Side-chain swaps in a nanobody designed against RelE

The target was the bacterial addiction module toxin RelE: MNPVIISTEAESDLAQAYLWYEKQVEGLGREFLLCVDACIQNIARSPKIFQKVHKNIRRALIRRFPYGIFFIERPDHIRIIAVFHASRDPSRW

The starting binder was a nanobody of 115 residues: QLQLVESGGGLVQAGGSMRLSCAASRNIVIYDMGWHRQAPGKQRELVAKIDIAGPDYADSVKGRFTISRDNTKNTVYLQMNSLKVEDTAVYYCAATNFLSGATYWGQGTQVTVSS

The site lay across two RelE helices and a neighbouring strand. From the binder's CDR1 loop, V29 rested on target A15 and Y18, and I30 on target E11 and L14. Binder Y31 and, from CDR3, N97 both hydrogen-bonded to that same E11. Further along CDR3, F98 lay against target L33 and D37, while L99 sat among target I6, V36, D37 and I40. In CDR2, I52 leaned on target R30. Numbering runs sequentially along each chain, not by an antibody scheme. All structures and binding effects here were computed rather than measured, and may be mistaken.

Each variant was compared with the best design up to that point, called the reference.

The first variant combined F98W and A102E in CDR3. With the starting design as the baseline, the pair sharply lowered predicted affinity. Binder F98 had covered target L33 and D37, whereas A102 had no lasting contact, and the variant could not be placed reliably on RelE. The larger indole may have fitted poorly, or the new charge may have disturbed the loop.

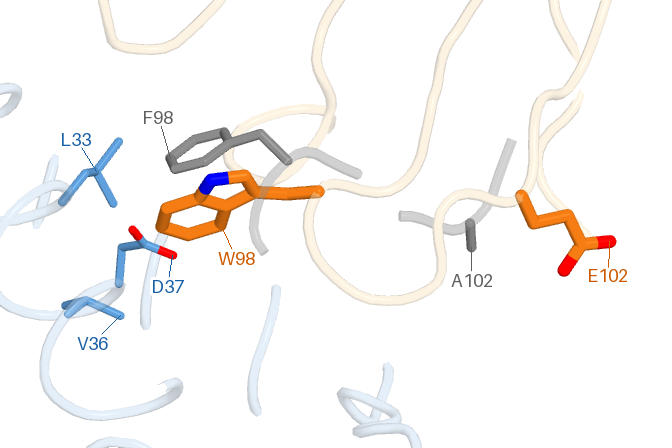
F98W and A102E beside target L33, V36 and D37, with old side chains in gray, new ones in orange and target residues in blue. Here and below, any dashes link polar atoms that lie close in one sampled model; the text counts only contacts that most of the models share.

Judged against the same reference, I30V in CDR1 with I52L in CDR2 improved predicted binding. The valine, a carbon smaller, kept the contacts with target E11 and L14. The leucine still lay against target R30, but added a backbone hydrogen bond to it and reached target L33. Moving the side-chain branch outward plausibly let CDR2 settle closer, though neither swap was tested alone. Both were carried forward.

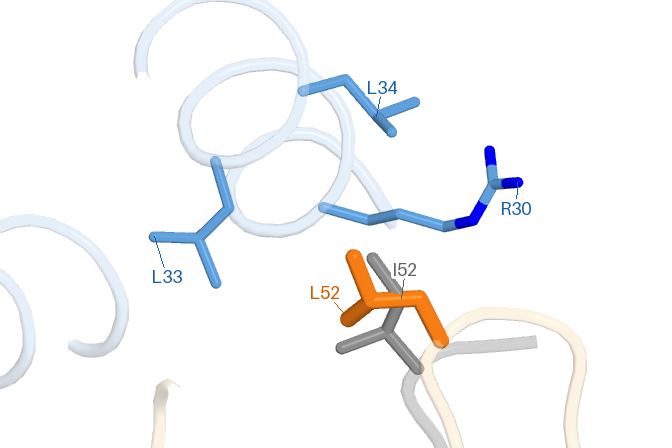
I52L with target R30, L33 and L34.

Carrying V29Y and L99F, the binder was expected to attach far less firmly. Binder V29 had met target A15 and Y18, and L99 had occupied the largely hydrophobic patch around target I6, V36 and I40. No convincing bound arrangement emerged with the two aromatic rings, suggesting that at least one position lacked room for the extra bulk.

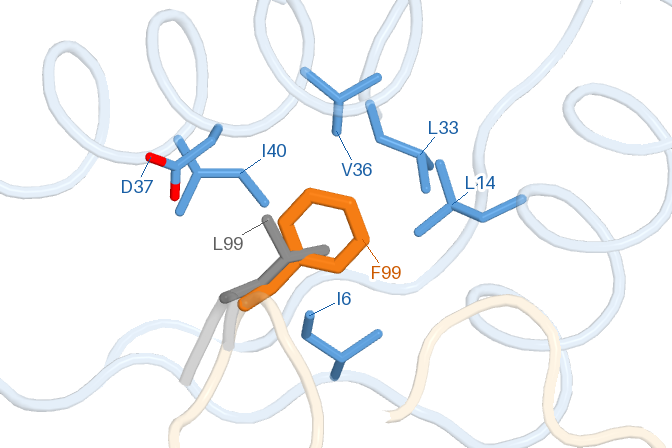
L99F among target I6, L14, L33, V36, D37 and I40.

With V30N and S100W, the modelled interaction was much weaker than that of the reference. There, binder V30 touched target E11 and L14, and S100 in CDR3 touched target I6. The variant's placement was uncertain. A polar amide would be costly to bury against leucine, and tryptophan needs far more space than serine, so either could have been responsible.

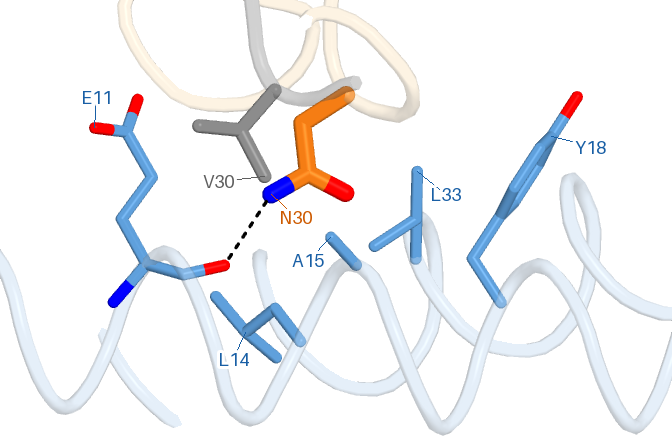
V30N with target E11, L14, A15, Y18 and L33.

Relative to the reference, V30L with N97F greatly lowered computed affinity. The leucine kept target L14 but exchanged E11 for A15 and L33. The phenylalanine lay against target I6 and E11, but its ring could not replace the asparagine's hydrogen bond. Other contacts shifted too: binder Y31 stopped packing against target E11, and binder L52 lost its backbone bond to target R30. Gains such as a hydrogen bond from binder R26 to target T8 apparently did not compensate.

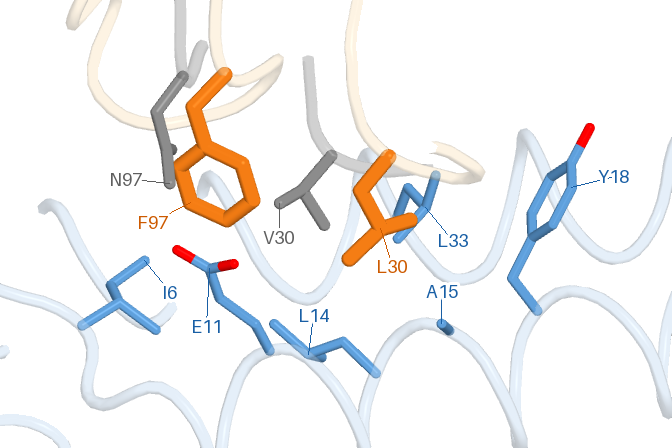
V30L and N97F with target I6, E11, L14, A15, Y18 and L33.

A53S in CDR2 with T96I in CDR3 conferred better predicted binding than the reference. Neither original residue had a steady partner on RelE. Afterwards the serine only grazed target R30, and the isoleucine still had none. The contacts did not explain the gain, although an effect on loop shape was possible. This variant became the reference.

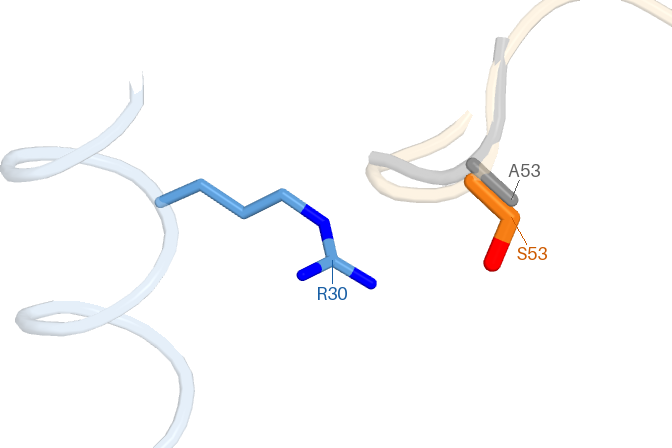
A53S beside target R30.

Carrying N27Y and N97V, the binder was predicted to hold RelE much less firmly. In CDR1, N27 had touched target A15, and tyrosine extended that contact to target S12. The valine, with no side-chain donor, gave up the hydrogen bond to target E11 and merely brushed target V4. Binder F98 moved from target L33 to I6, while binder L99 and L52 lost their packing against target I6 and R30, respectively. Perhaps the asparagine had also helped position the rest of CDR3.

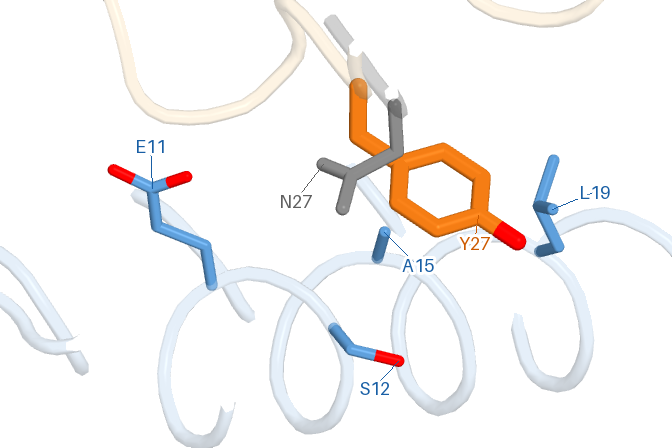
N27Y with target E11, S12, A15 and L19.

The variant with V30S and N97H formed a far weaker computed interaction than the reference. The swaps replaced the valine beside target E11 and L14 and the amide bonded to E11, and no dependable pose resulted. Serine offers little nonpolar surface. Histidine can donate a hydrogen bond, but with a different reach and geometry, so polarity alone may not have sufficed at binder position 97.

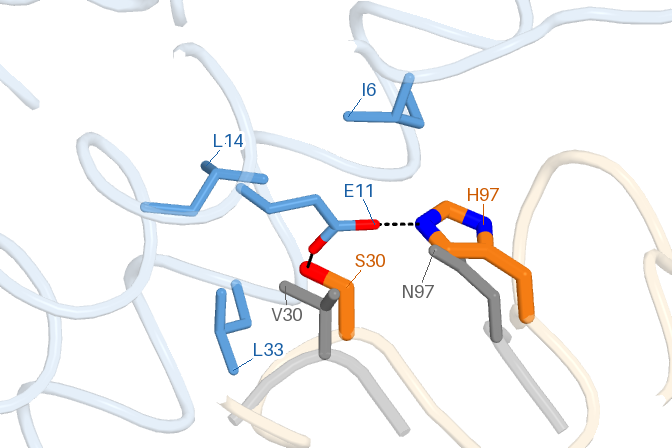
V30S and N97H with target I6, E11, L14 and L33.

With the reference as the baseline, D56T in CDR2 and T103S in CDR3 raised predicted affinity. Neither position made persistent contact with RelE before or after, so the interface offered no direct explanation. Removing a negative charge or changing the loops' conformational preferences might have mattered. Both swaps were kept in the new reference.

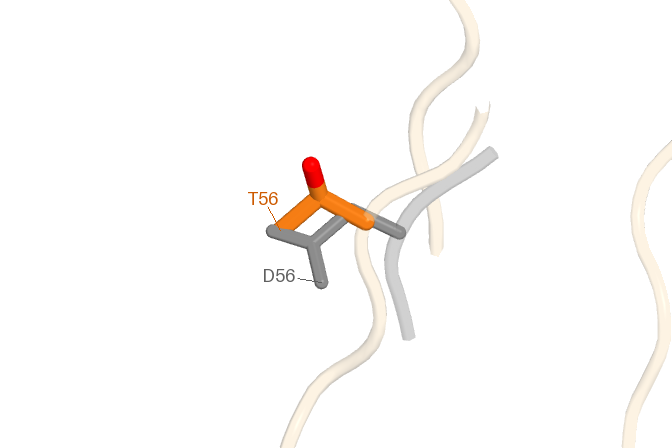
D56T, with no target residue near enough to be drawn.

Judged against that reference, N27Y with S100R greatly diminished modelled binding. The tyrosine again added target S12 to the contact with A15. The arginine failed to keep the serine's contact with target I6, and neighbouring binder L99 lost target V36. A long, charged side chain may have been awkward beside this hydrophobic patch, but a cost from the tyrosine could not be excluded.

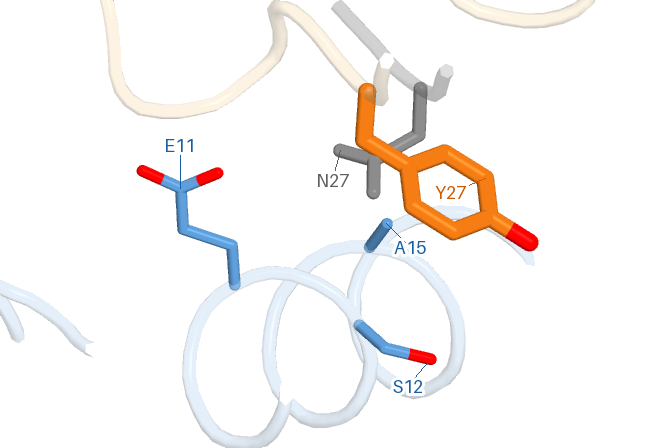
N27Y with target E11, S12 and A15.

With N97D and F98W, the binder was expected to attach far less firmly. These neighbours had supplied a hydrogen bond to target E11 and packing against target L33, and the variant had no well-defined position on RelE. Aspartate keeps asparagine's shape but replaces its donor with a negative charge, which would probably repel the glutamate. F98W had already appeared in a poorly ranked pair, however, and may have contributed.

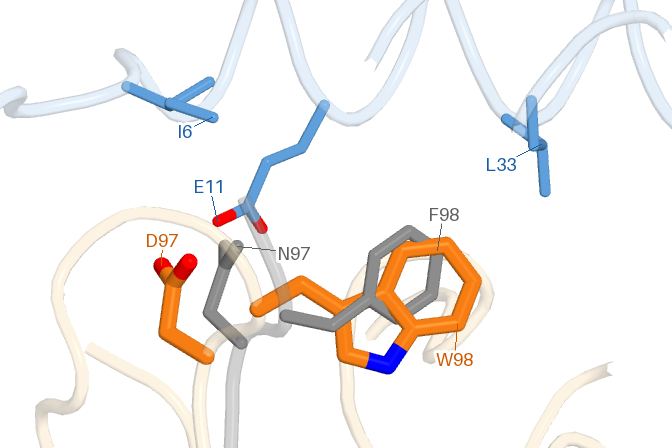
N97D and F98W laid onto the earlier design's pose, with target I6, E11 and L33.

R26E in CDR1 together with S100F gave a predicted interaction much weaker than the reference's. In the reference, binder R26 formed a salt bridge with target E11, and S100 lay against target I6. The variant's pose was too uncertain to read contacts from. Reversing the charge likely turned attraction into repulsion, while phenylalanine, though chemically suited to isoleucine, may have been too large for the serine's place.

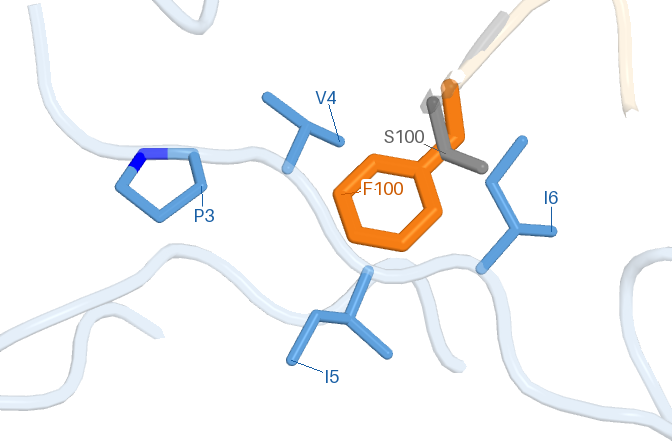
S100F with target P3, V4, I5 and I6.

Compared with the reference, the CDR2 swaps L52V and S53R lowered computed affinity. Valine preserved the backbone hydrogen bond and packing with target R30, but fell short of target L33 and L34, both of which the leucine reached in the reference. The new arginine put a positive charge near target R30, which serine had only skimmed. Lost hydrophobic contact and repulsion were both plausible costs.

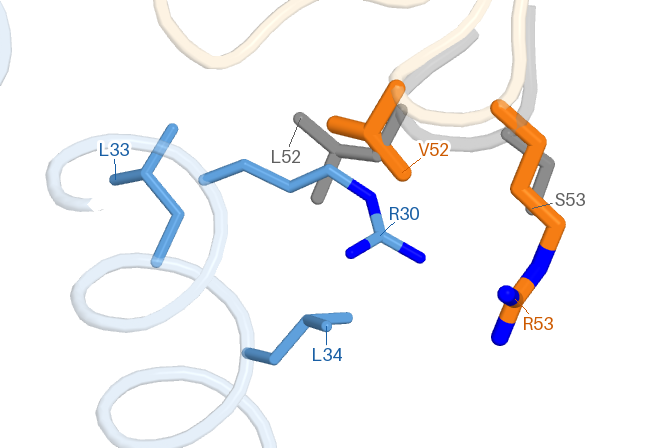
L52V and S53R with target R30, L33 and L34.

Judged against the reference, N27F and Y31R in CDR1 conferred much poorer predicted binding. The phenylalanine spread from target A15 onto Y18 and L19. The arginine abandoned the tyrosine's hydrogen bond and packing with target E11 for a salt bridge to target D37. Binder V30 lost target E11 and L14, and binder V29 traded target Y18 for L14. Although CDR3 picked up some packing, the new contacts seemed a poor exchange for CDR1's original seating.

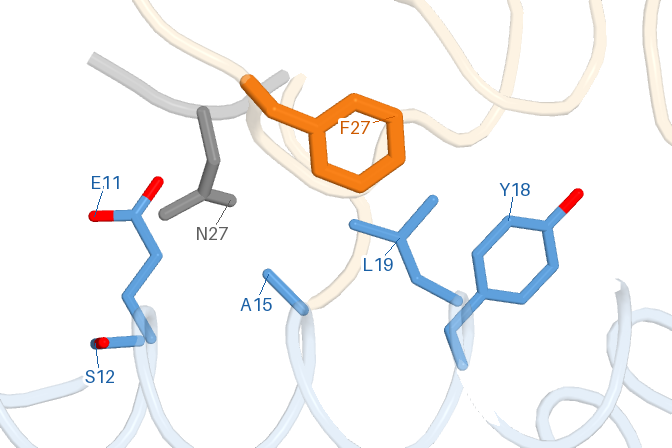
N27F with target E11, S12, A15, Y18 and L19.

Carrying S53D and T56N, the binder was expected to attach about as firmly as the reference, which was retained. The aspartate turned a glancing contact with target R30 into a salt bridge, while binder position 56 stayed out of the interface. An exposed ion pair often only repays the cost of displacing water, which could explain the tie, as could offsetting effects of the two swaps.

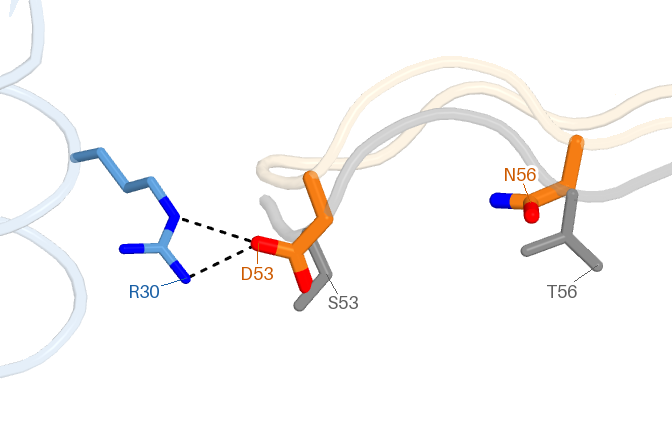
S53D and T56N with target R30.

With L52W and F98M, the modelled interaction was far weaker than that of the reference. Tryptophan still lay against target R30 and L34, but lost the backbone hydrogen bond and the contact with L33. Methionine only lightly touched target L33 and D37, where phenylalanine had packed against L33. Both swaps thus loosened contact with the same target leucine, suggesting that shape mattered as well as hydrophobicity.

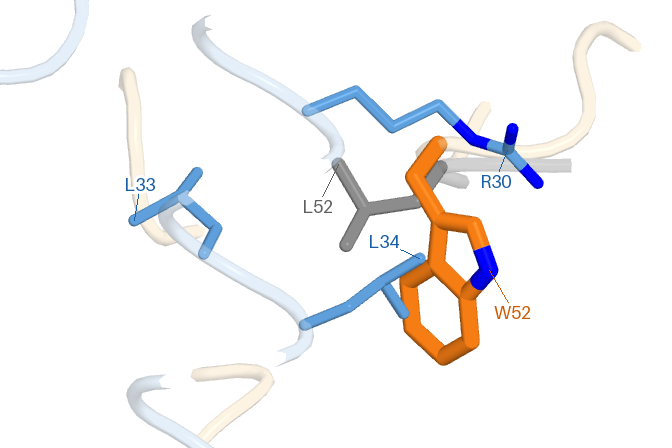
L52W with target R30, L33 and L34.

Taking the reference as the baseline, V29D with L99I steeply lowered predicted affinity. No trustworthy bound structure was obtained. Aspartate would bring a charge to where valine had covered target A15 and Y18. Isoleucine matches leucine in size but branches nearer the backbone, and might not have fitted among target I6, V36, D37 and I40. Their effects could not be separated.

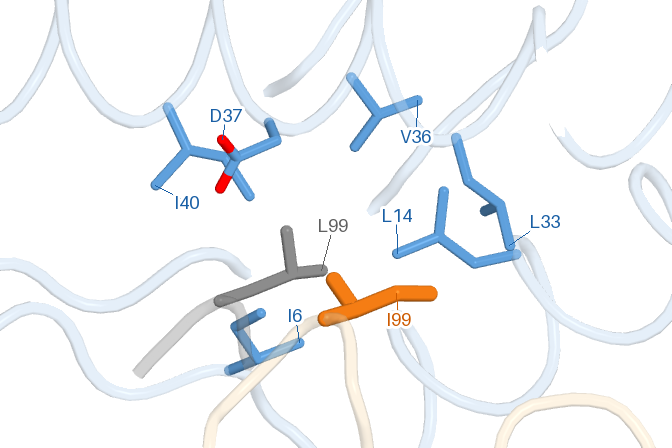
L99I among target I6, L14, L33, V36, D37 and I40.

The best design overall carried I30V, I52L, A53S, D56T, T96I and T103S. It ranked far above the start in predicted binding, and its interface was modelled with confidence.

Its sequence was: QLQLVESGGGLVQAGGSMRLSCAASRNIVVYDMGWHRQAPGKQRELVAKIDLSGPTYADSVKGRFTISRDNTKNTVYLQMNSLKVEDTAVYYCAAINFLSGASYWGQGTQVTVSS

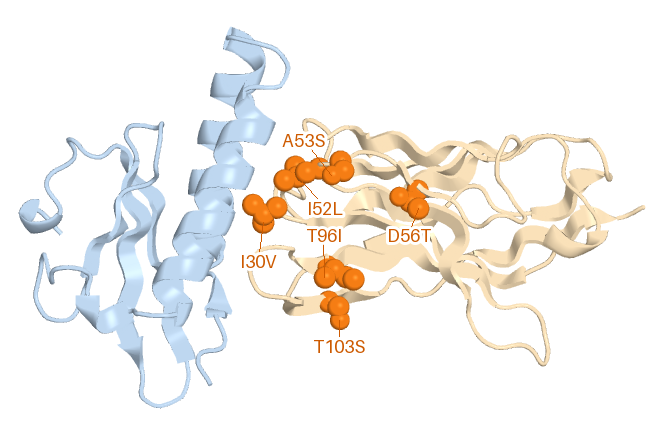
The final complex, with RelE in pale blue, the binder in pale orange and side chains that differ from the start as orange spheres.

The predictions favored a binder that satisfied target E11 while covering the hydrophobic surface beside it. Since swaps came in pairs, the preference at any single position remains an inference. Around that glutamate, the favored binder residues were a positive R26 and the hydrogen-bond donors Y31 and N97. For packing, they were compact valines at 29 and 30 against target L14, A15 and Y18, phenylalanine at 98 on target L33, and leucine at 99 among target I6, V36 and I40. Leucine at binder position 52 combined a backbone bond to target R30 with reach to target L33 and L34. Small polar residues were preferred at binder positions 27 and 100, while the retained swaps at 53, 56, 96 and 103 made little or no direct contact.

The predictions argued against variants that removed E11's partners or made them acidic, put polar groups at binder positions 29 or 30, set a positive charge beside target R30, or introduced larger aromatic side chains at the interface. An added contact or salt bridge was not enough by itself: the favored designs made modest changes and kept the arrangement around target E11 and the hydrophobic patch intact.